# Tuning a nanobody against a tail protein

The target is a tail protein, or possibly one domain of it, and the binder is a 125-residue nanobody (VHH).

Target sequence: MRKLKEMLVSWDILRNANFSPIFFLQGDYGIGNIKIVLKNLKDFQGNIRAVFCSSNNPTEPYVVEKEIDSTITTNIDIAIPNEILQGFGKVFCRLVLRSSDRGKIVGSIQEVYFHVVEKKDWEFLEPLLPSDEKEYVKDVVDELYEILKNSKNELKEYADQLKDDMQKDIITLEEAQAIIDKYKNQNKE

Starting nanobody: QVQLQESGGGLVQAGGSLRLSCAASGRTYDPDLMGWYRQAPGKEREFVATILFFGFALYADSVKGRFTISRDNAKNTVYLQMNSLKPEDTAVYYCAALEEWGKVDPRDPNIYDYWGQGTQVTVSS

Predicted starting complex, target first:
């Protein structure tokens, strides 16, 4: 079972949200989260509404709403709808913060996005994916996803090499990290 | 609080072009959906085009390839470029907006919160 994966969104309500888009895997279930850290929100009660739309199924939105009381917490977890993770491609998410008093929008409406990697493009990486037994390779998988963000052909070449190495008798965390370090250095150039 | 104002309608010969504009007042509002509907005399209001908040456009089959919807976020304005106009396109064109979109069909006119007053488009033979 894969571990929880979350995209961090830092949202100062006086400014635009700051985020770095990440990759989720098509077919994941119950592991997707957006963590929103709200700033400059004083004595606020209301809700946040998140509307998710996949670029590959743009007429089927999925809505998540969460009640907010800034006197209790300003760290808000929005579970990514599992239906979004069963699709693939770029996913748009509109965030709207509204007060309980008359439903007024607070700050500006924000648009964030992330990616869901199509199963055919990642299934050869499955032995490296985070699990209860393979938690120690999570950073390796995250680095491979960053490379996918930049080039599919490059990821496929390096993933084929990793797959061959993992299919040998035993590969250690140190050996896996050395392979990832080798190809991080190639991408820096 | 949100008000929609259409402009750009008029009389044009078949094969001609018009560009409709719909400006939303209240620059603090950015609806999830904006779209165009039309109504010919004696007919029900029909879907023409809608634009989603991330810029993806949907069109009625009857206008695909001839009409283009677009959105200018800086001006809070949506446009409908109408090319290769036909007499069948003669109608009052309405701008519509839905502030918060959920699990509803964006082509259903009954979901929209705000409507403009309409602009007449007449296409002569």

Numbering runs sequentially along each chain and follows no antibody scheme. All structures here are modelled, and every effect on binding is computed from them rather than measured.

The site on the target spans several strands and their neighboring loops. It mixes nonpolar residues, including V51, C53, P58, P61, F92, I105 and I109, with the positively charged R49, R94 and R98. The starting nanobody meets these arginines with D30 and D32 in CDR1 and E99 and E100 in CDR3, while its CDR2 loop and W101 cover nonpolar surface. Each variant is made from the best design so far, called the parent, and compared with it. Mutations always refer to the nanobody.

## 1. D32S

D32S in CDR1 leaves predicted binding essentially unchanged. The aspartate forms salt bridges with target R49 and R94, whereas the small, neutral serine only grazes R94. Those charge pairs appear dispensable in this background, perhaps because the nearby nanobody D30 still pairs with R94. The starting design remains the parent.

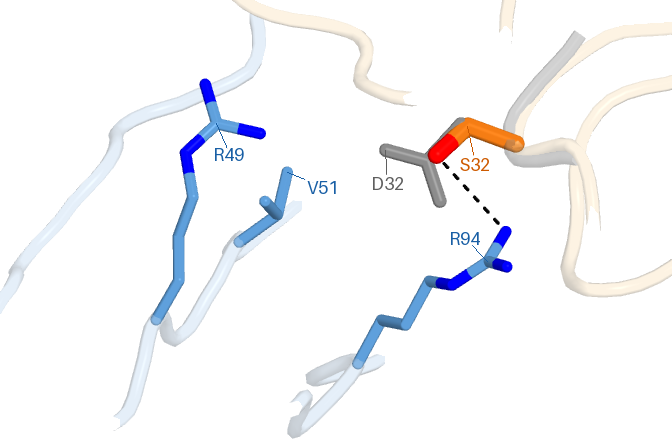
D32S beside target R49, V51 and R94, with the old side chain in gray, the new one in orange and target residues in blue. These views use one predicted model apiece and draw its polar contacts as dashes; the text goes by what most predictions agree on, which may be fewer bonds.

## 2. D30G

With D30G, also in CDR1, predicted binding is greatly improved. The aspartate's salt bridge to target R94 disappears, while a backbone hydrogen bond with that residue persists. The contacts alone do not explain the gain. Removing the side chain may relieve crowding or repulsion near nanobody D32, letting the loop settle more comfortably. This variant becomes the parent.

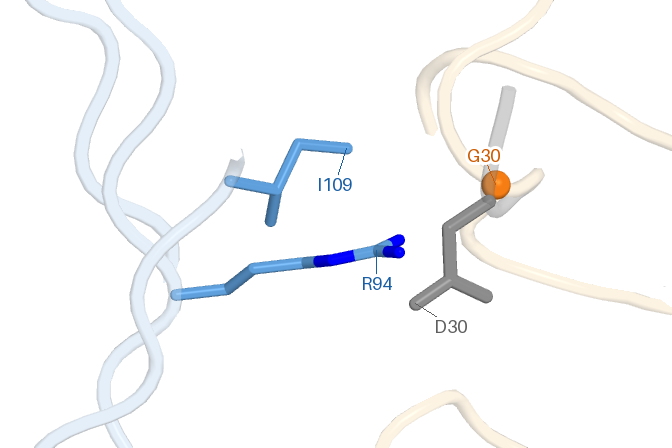
D30G with target R94 and I109.

## 3. F53W

F53W enlarges an aromatic side chain in CDR2, and the variant ranks higher. In the parent, phenylalanine lies against target V51, C53, F92 and R94. Tryptophan keeps F92 and R94 but trades the others for C93 and E111. Its broad indole ring plausibly suits a patch where both an aromatic ring and the long side chain of arginine offer surfaces to rest on. F53W is carried forward.

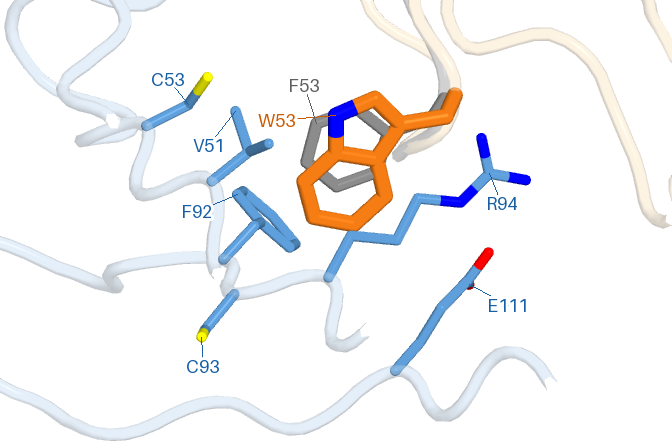
F53W among target V51, C53, F92, C93, R94 and E111.

## 4. W101Y+G102R

The CDR3 pair W101Y+G102R is predicted to be helpful. Tyrosine preserves the tryptophan's backbone hydrogen bond with target R49 and its packing against C53 and P61, but gives up T59. Arginine at 102, like the glycine before it, only skims target R49, P61 and V63.

Elsewhere, nanobody W53 adds target V51 and C53 to its contacts, while nanobody L58, E100 and K103 lose their packing against target T59, R98 and Y62, respectively. A better seat for W53 could account for the gain, though neither mutation can be credited alone. Both pass into the new parent.

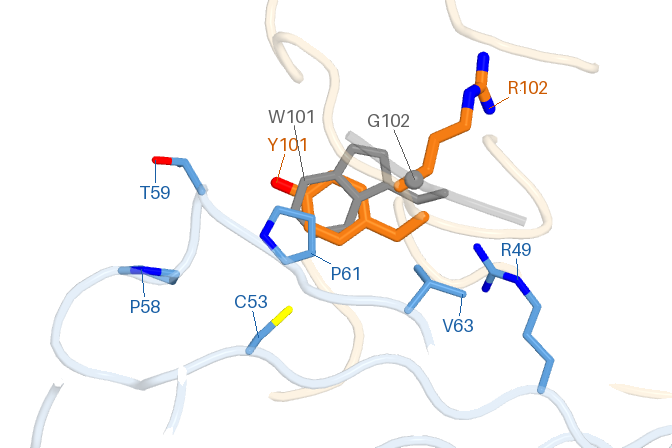
W101Y+G102R with target R49, C53, P58, T59, P61 and V63.

## 5. W53F

W53F restores the original CDR2 phenylalanine, and predicted binding is reduced. The smaller ring still reaches target V51, C53, F92 and R94, but no longer C93 or E111. This supports the idea that tryptophan's wider coverage matters, with either version of CDR3. The parent keeps W53.

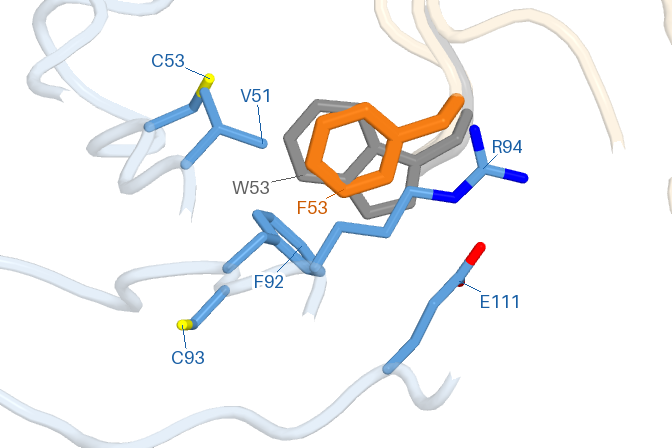
W53F against target V51, C53, F92, C93, R94 and E111.

## 6. D32M

Placing methionine in CDR1 with D32M is predicted to be harmful. The salt bridges to target R49 and R94 vanish, the uncharged methionine finds no lasting partner, and the nanobody shifts on the site. Its G30 and P31 lose their backbone hydrogen bonds with target R94, and its Y29 leaves target I109.

New contacts form, from nanobody R27 to the backbone of target R102, and from nanobody P31 and W53 to target R94 and T59, respectively, but they apparently fail to compensate. The mutation is not kept.

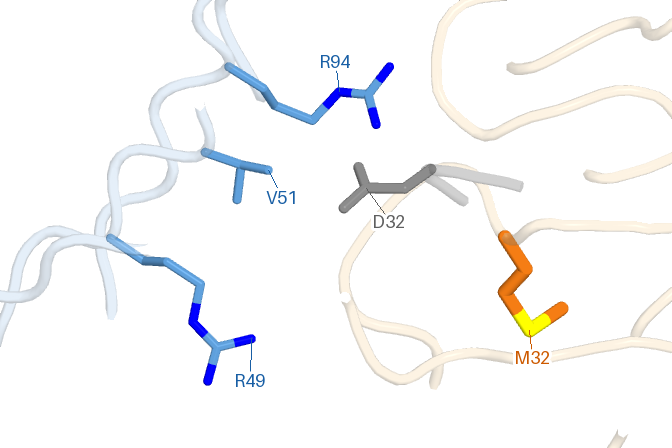
D32M near target R49, V51 and R94.

## 7. Y29A

Y29A strips an aromatic ring from CDR1 and is predicted to be tolerated, ranking about level with the parent. Alanine contacts target I105 and I109 just as tyrosine does. A methyl group seems sufficient to meet these isoleucines, suggesting that the ring and its hydroxyl add little. With no gain, the parent retains Y29.

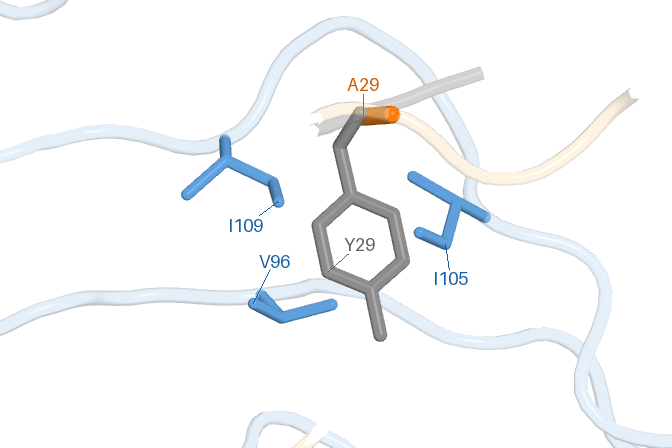
Y29A alongside target V96, I105 and I109.

## 8. W53Q

The CDR2 variant W53Q ranks far lower than the parent. Tryptophan spans target V51, C53, F92, C93, R94 and E111, but with glutamine the nanobody cannot be placed reliably, so no new contacts can be described. A flexible, polar amide is probably a poor substitute for a large, flat ring on this partly nonpolar patch. W53 stays.

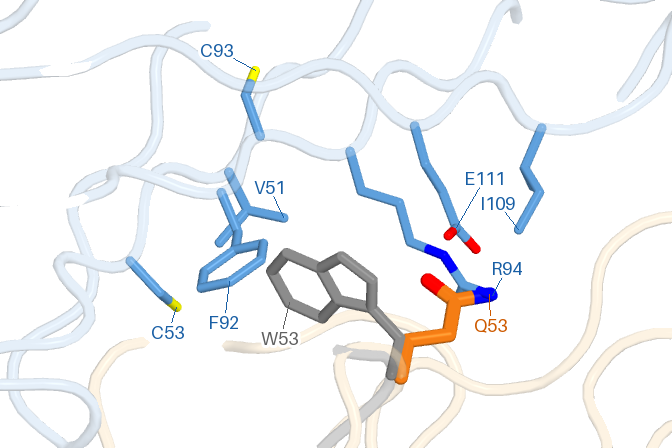
W53Q laid onto the parent's pose, with target V51, C53, F92, C93, R94, I109 and E111.

## 9. T28L

Predicted binding is about the same after T28L in CDR1. Threonine only brushes target I105 and G107, and leucine makes no consistent contact. Extra hydrophobic surface generally helps when it becomes buried, and this peripheral position seems to offer little chance of that. The parent is retained.

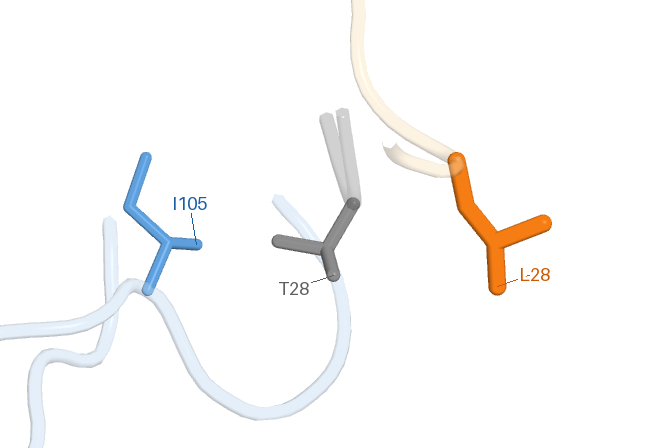
T28L with target I105.

## 10. W53L

W53L puts an aliphatic side chain in CDR2 and is predicted to be severely damaging. Of the target residues under tryptophan, leucine reaches only V51 and R94. Nanobody F54 picks up target C93, R94 and E111 but leaves P58, and nanobody G30 and P31 lose their backbone hydrogen bonds with target R94.

Hydrophobicity alone therefore seems insufficient at 53. A large aromatic ring may also help keep neighboring parts of the interface in place. The parent stands.

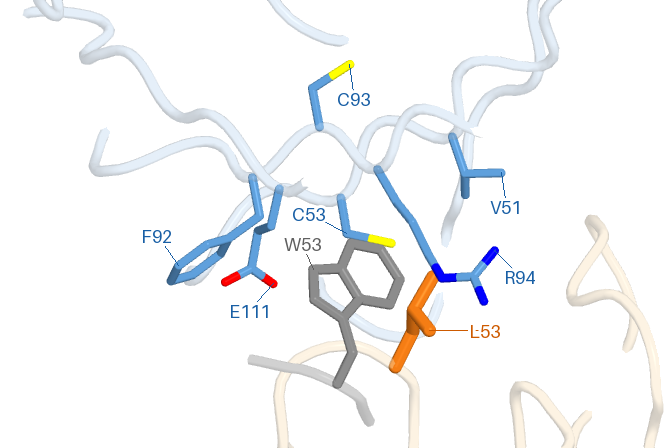
W53L amid target V51, C53, F92, C93, R94 and E111.

## 11. D32I

D32I in CDR1 sharply reduces predicted binding. Isoleucine rests against target R94 but cannot replace the aspartate's salt bridges to R49 and R94. Nanobody P31 also loses its backbone hydrogen bond with R94, and nanobody Y101 parts from target C53. A branched, nonpolar group probably fits badly beside these charged arginines. The parent keeps D32.

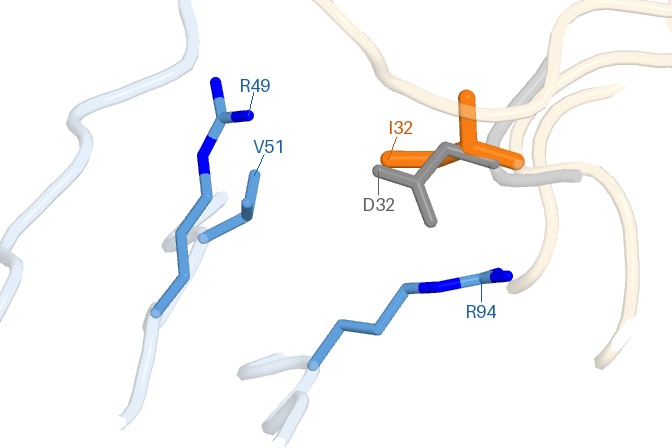
D32I next to target R49, V51 and R94.

## 12. Y29L

The CDR1 mutation Y29L is predicted to be harmless, though no better than the parent. Leucine maintains the tyrosine's contacts with target I105 and I109 and adds G107. Tyrosine, alanine and leucine all rank similarly, so this patch appears undemanding about size, and an added contact need not bring a benefit. Y29 remains.

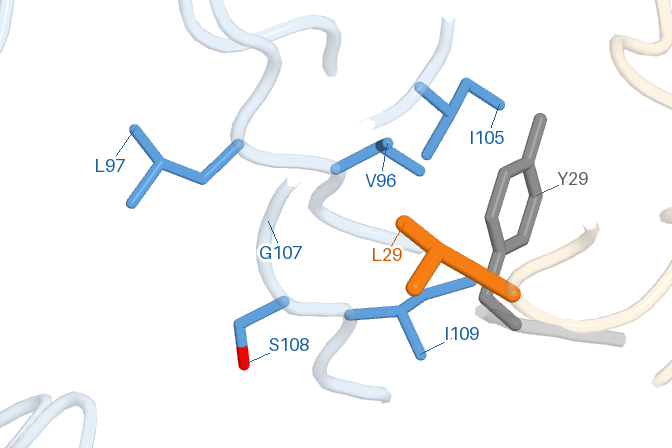
Y29L with target V96, L97, I105, G107, S108 and I109.

## 13. R102E

R102E reverses a charge in CDR3, and predicted binding is effectively unchanged. Arginine has only marginal contact with target R49, P61 and V63, and glutamate is similarly loose beside R49 and P61, forming no salt bridge. This indifference suggests that the gain from W101Y+G102R does not depend on a positive charge at 102. The parent continues with arginine.

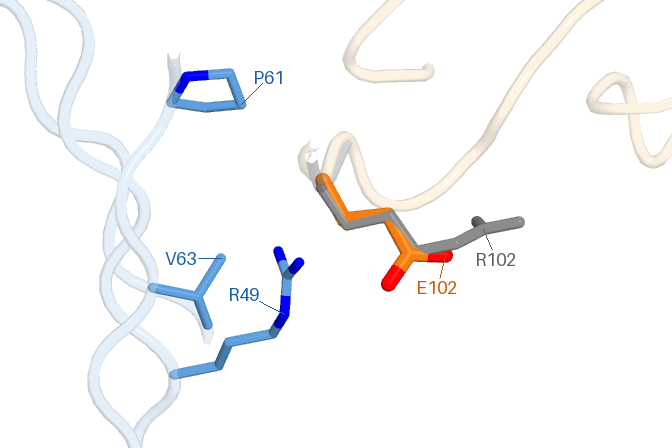
R102E near target R49, P61 and V63.

## 14. D32Y

With D32Y in CDR1, the design ranks much lower. Tyrosine leans on target R94 in place of the salt bridges to R49 and R94. The backbone hydrogen bond between nanobody P31 and R94 is lost again, as is the packing of nanobody W53 and E100 against target V51 and R49, respectively. Changes across all three CDRs suggest that the bulky ring disturbs its surroundings as well as removing a charge. The variant is set aside.

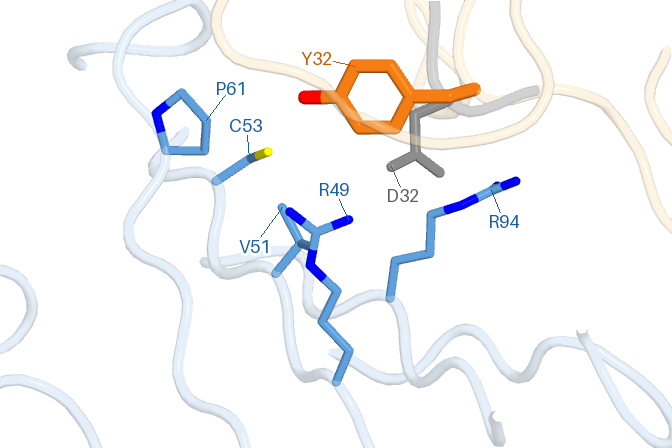
D32Y among target R49, V51, C53, P61 and R94.

## 15. D32F+F54W

D32F+F54W enlarges side chains in CDR1 and CDR2 and is predicted to be very harmful. Phenylalanine at 32 contacts target P61 instead of pairing with R49 and R94. Tryptophan at 54 keeps target C53, P58 and F92 and adds S55. Nanobody Y101 gains packing against target V51 and a hydrogen bond to R94, and nanobody K103 reaches target E60.

However, nanobody P31, W53 and E100 suffer the same losses as with D32Y. That resemblance makes position 32 a plausible cause, although the effect of F54W is not isolated. Neither mutation is kept.

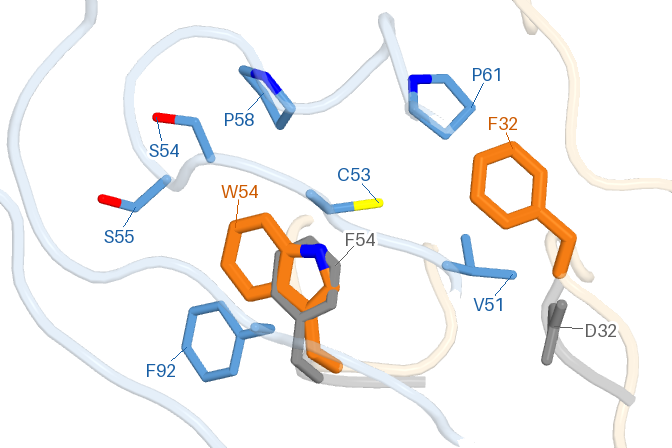
D32F+F54W with target V51, C53, S54, S55, P58, P61 and F92.

## 16. W53F+K103R

Combining CDR2 and CDR3 mutations in W53F+K103R greatly reduces predicted binding. Phenylalanine again loses target C93 and E111. At 103, where lysine hardly meets target E60 and P61, arginine lies against both and forms a salt bridge with E60.

The pair fares worse than W53F alone, so K103R offers no rescue and may add a cost that the contacts do not explain. In general, a salt bridge must repay the price of taking its charges out of water. The parent is unchanged.

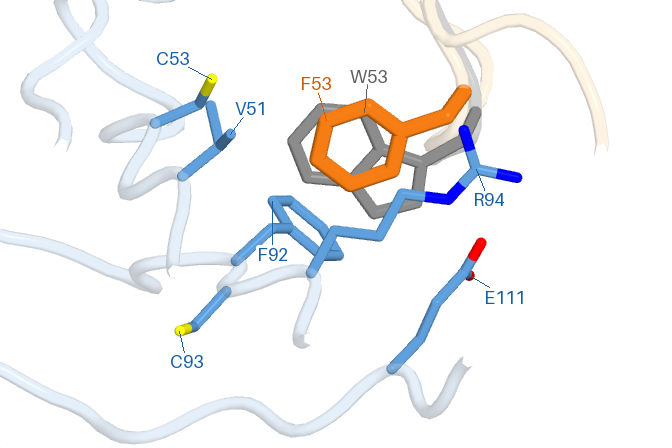
The W53F mutation of this pair, with target V51, C53, F92, C93, R94 and E111.

## 17. E99Y

E99Y in CDR3 is predicted to be neutral. Although E99 pairs with target R98 in the starting design, it has no stable target contact in the current parent, and tyrosine makes none either. There appears to be little at stake in this exchange, and the parent keeps E99.

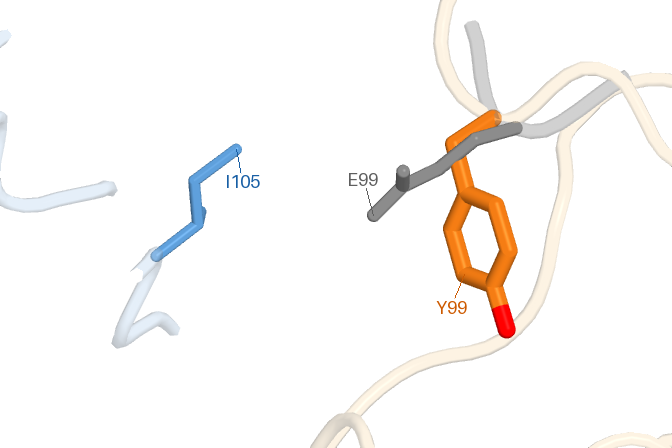
E99Y shown with target I105.

## 18. G30A

G30A adds a methyl group to CDR1 and leaves predicted binding about where it is. Alanine preserves the glycine's backbone hydrogen bond with target R94. The benefit of D30G thus seems more likely to come from removing aspartate than from glycine's special flexibility. G30 is retained.

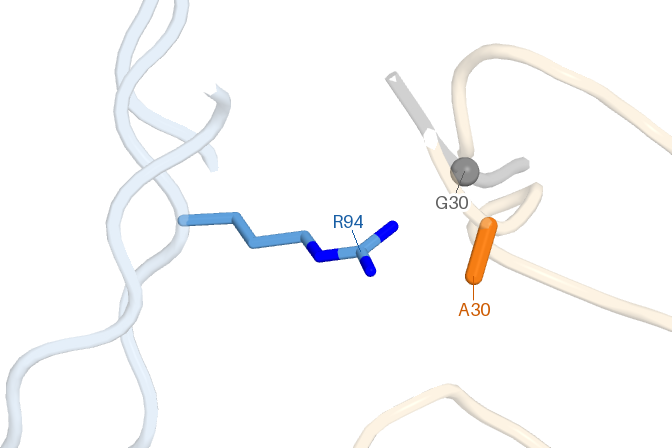
G30A beside target R94.

## The best design

Variant 4 is the best design overall. It carries D30G+F53W+W101Y+G102R, ranks far higher than the starting nanobody and has a confidently predicted interface.

Final nanobody: QVQLQESGGGLVQAGGSLRLSCAASGRTYGPDLMGWYRQAPGKEREFVATILWFGFALYADSVKGRFTISRDNAKNTVYLQMNSLKPEDTAVYYCAALEEYRKVDPRDPNIYDYWGQGTQVTVSS

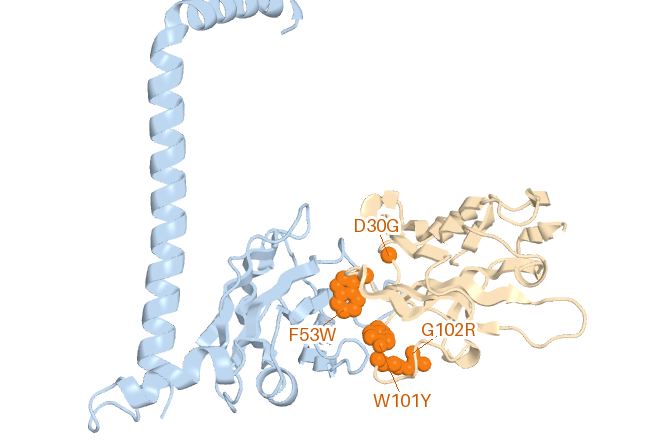
The whole final complex, with the target in pale blue, the nanobody in pale orange and side chains that differ from the start as orange spheres.

## What this target wants from a binder

The predictions favor a large aromatic side chain at nanobody position 53, covering target V51, C53, F92, C93, R94 and E111. Tryptophan ranks highest of those tried, phenylalanine lower, and leucine and glutamine far lower. Nanobody L52, F54 and F56 extend this nonpolar contact around target P58, although their individual contributions are untested.

In CDR1, the predictions favor glycine or alanine over aspartate at 30, with G30 and P31 making backbone hydrogen bonds to target R94. Aspartate at 32 complements target R49 and R94. Serine is tolerated there in the starting background, so charge may not be the whole explanation, but large hydrophobic or aromatic replacements are best avoided: every variant carrying one ranks lower and loses the P31 hydrogen bond.

In CDR3, the favored design pairs E100 with target R49 and R98 and sets Y101, introduced together with R102, against target C53 and P61. Nanobody positions 28, 29, 99 and 102 accept the single mutations tried without clear gain or loss. They appear to offer room for variation, whereas predicted binding is best served by keeping a small residue at 30, aspartate at 32 and tryptophan at 53.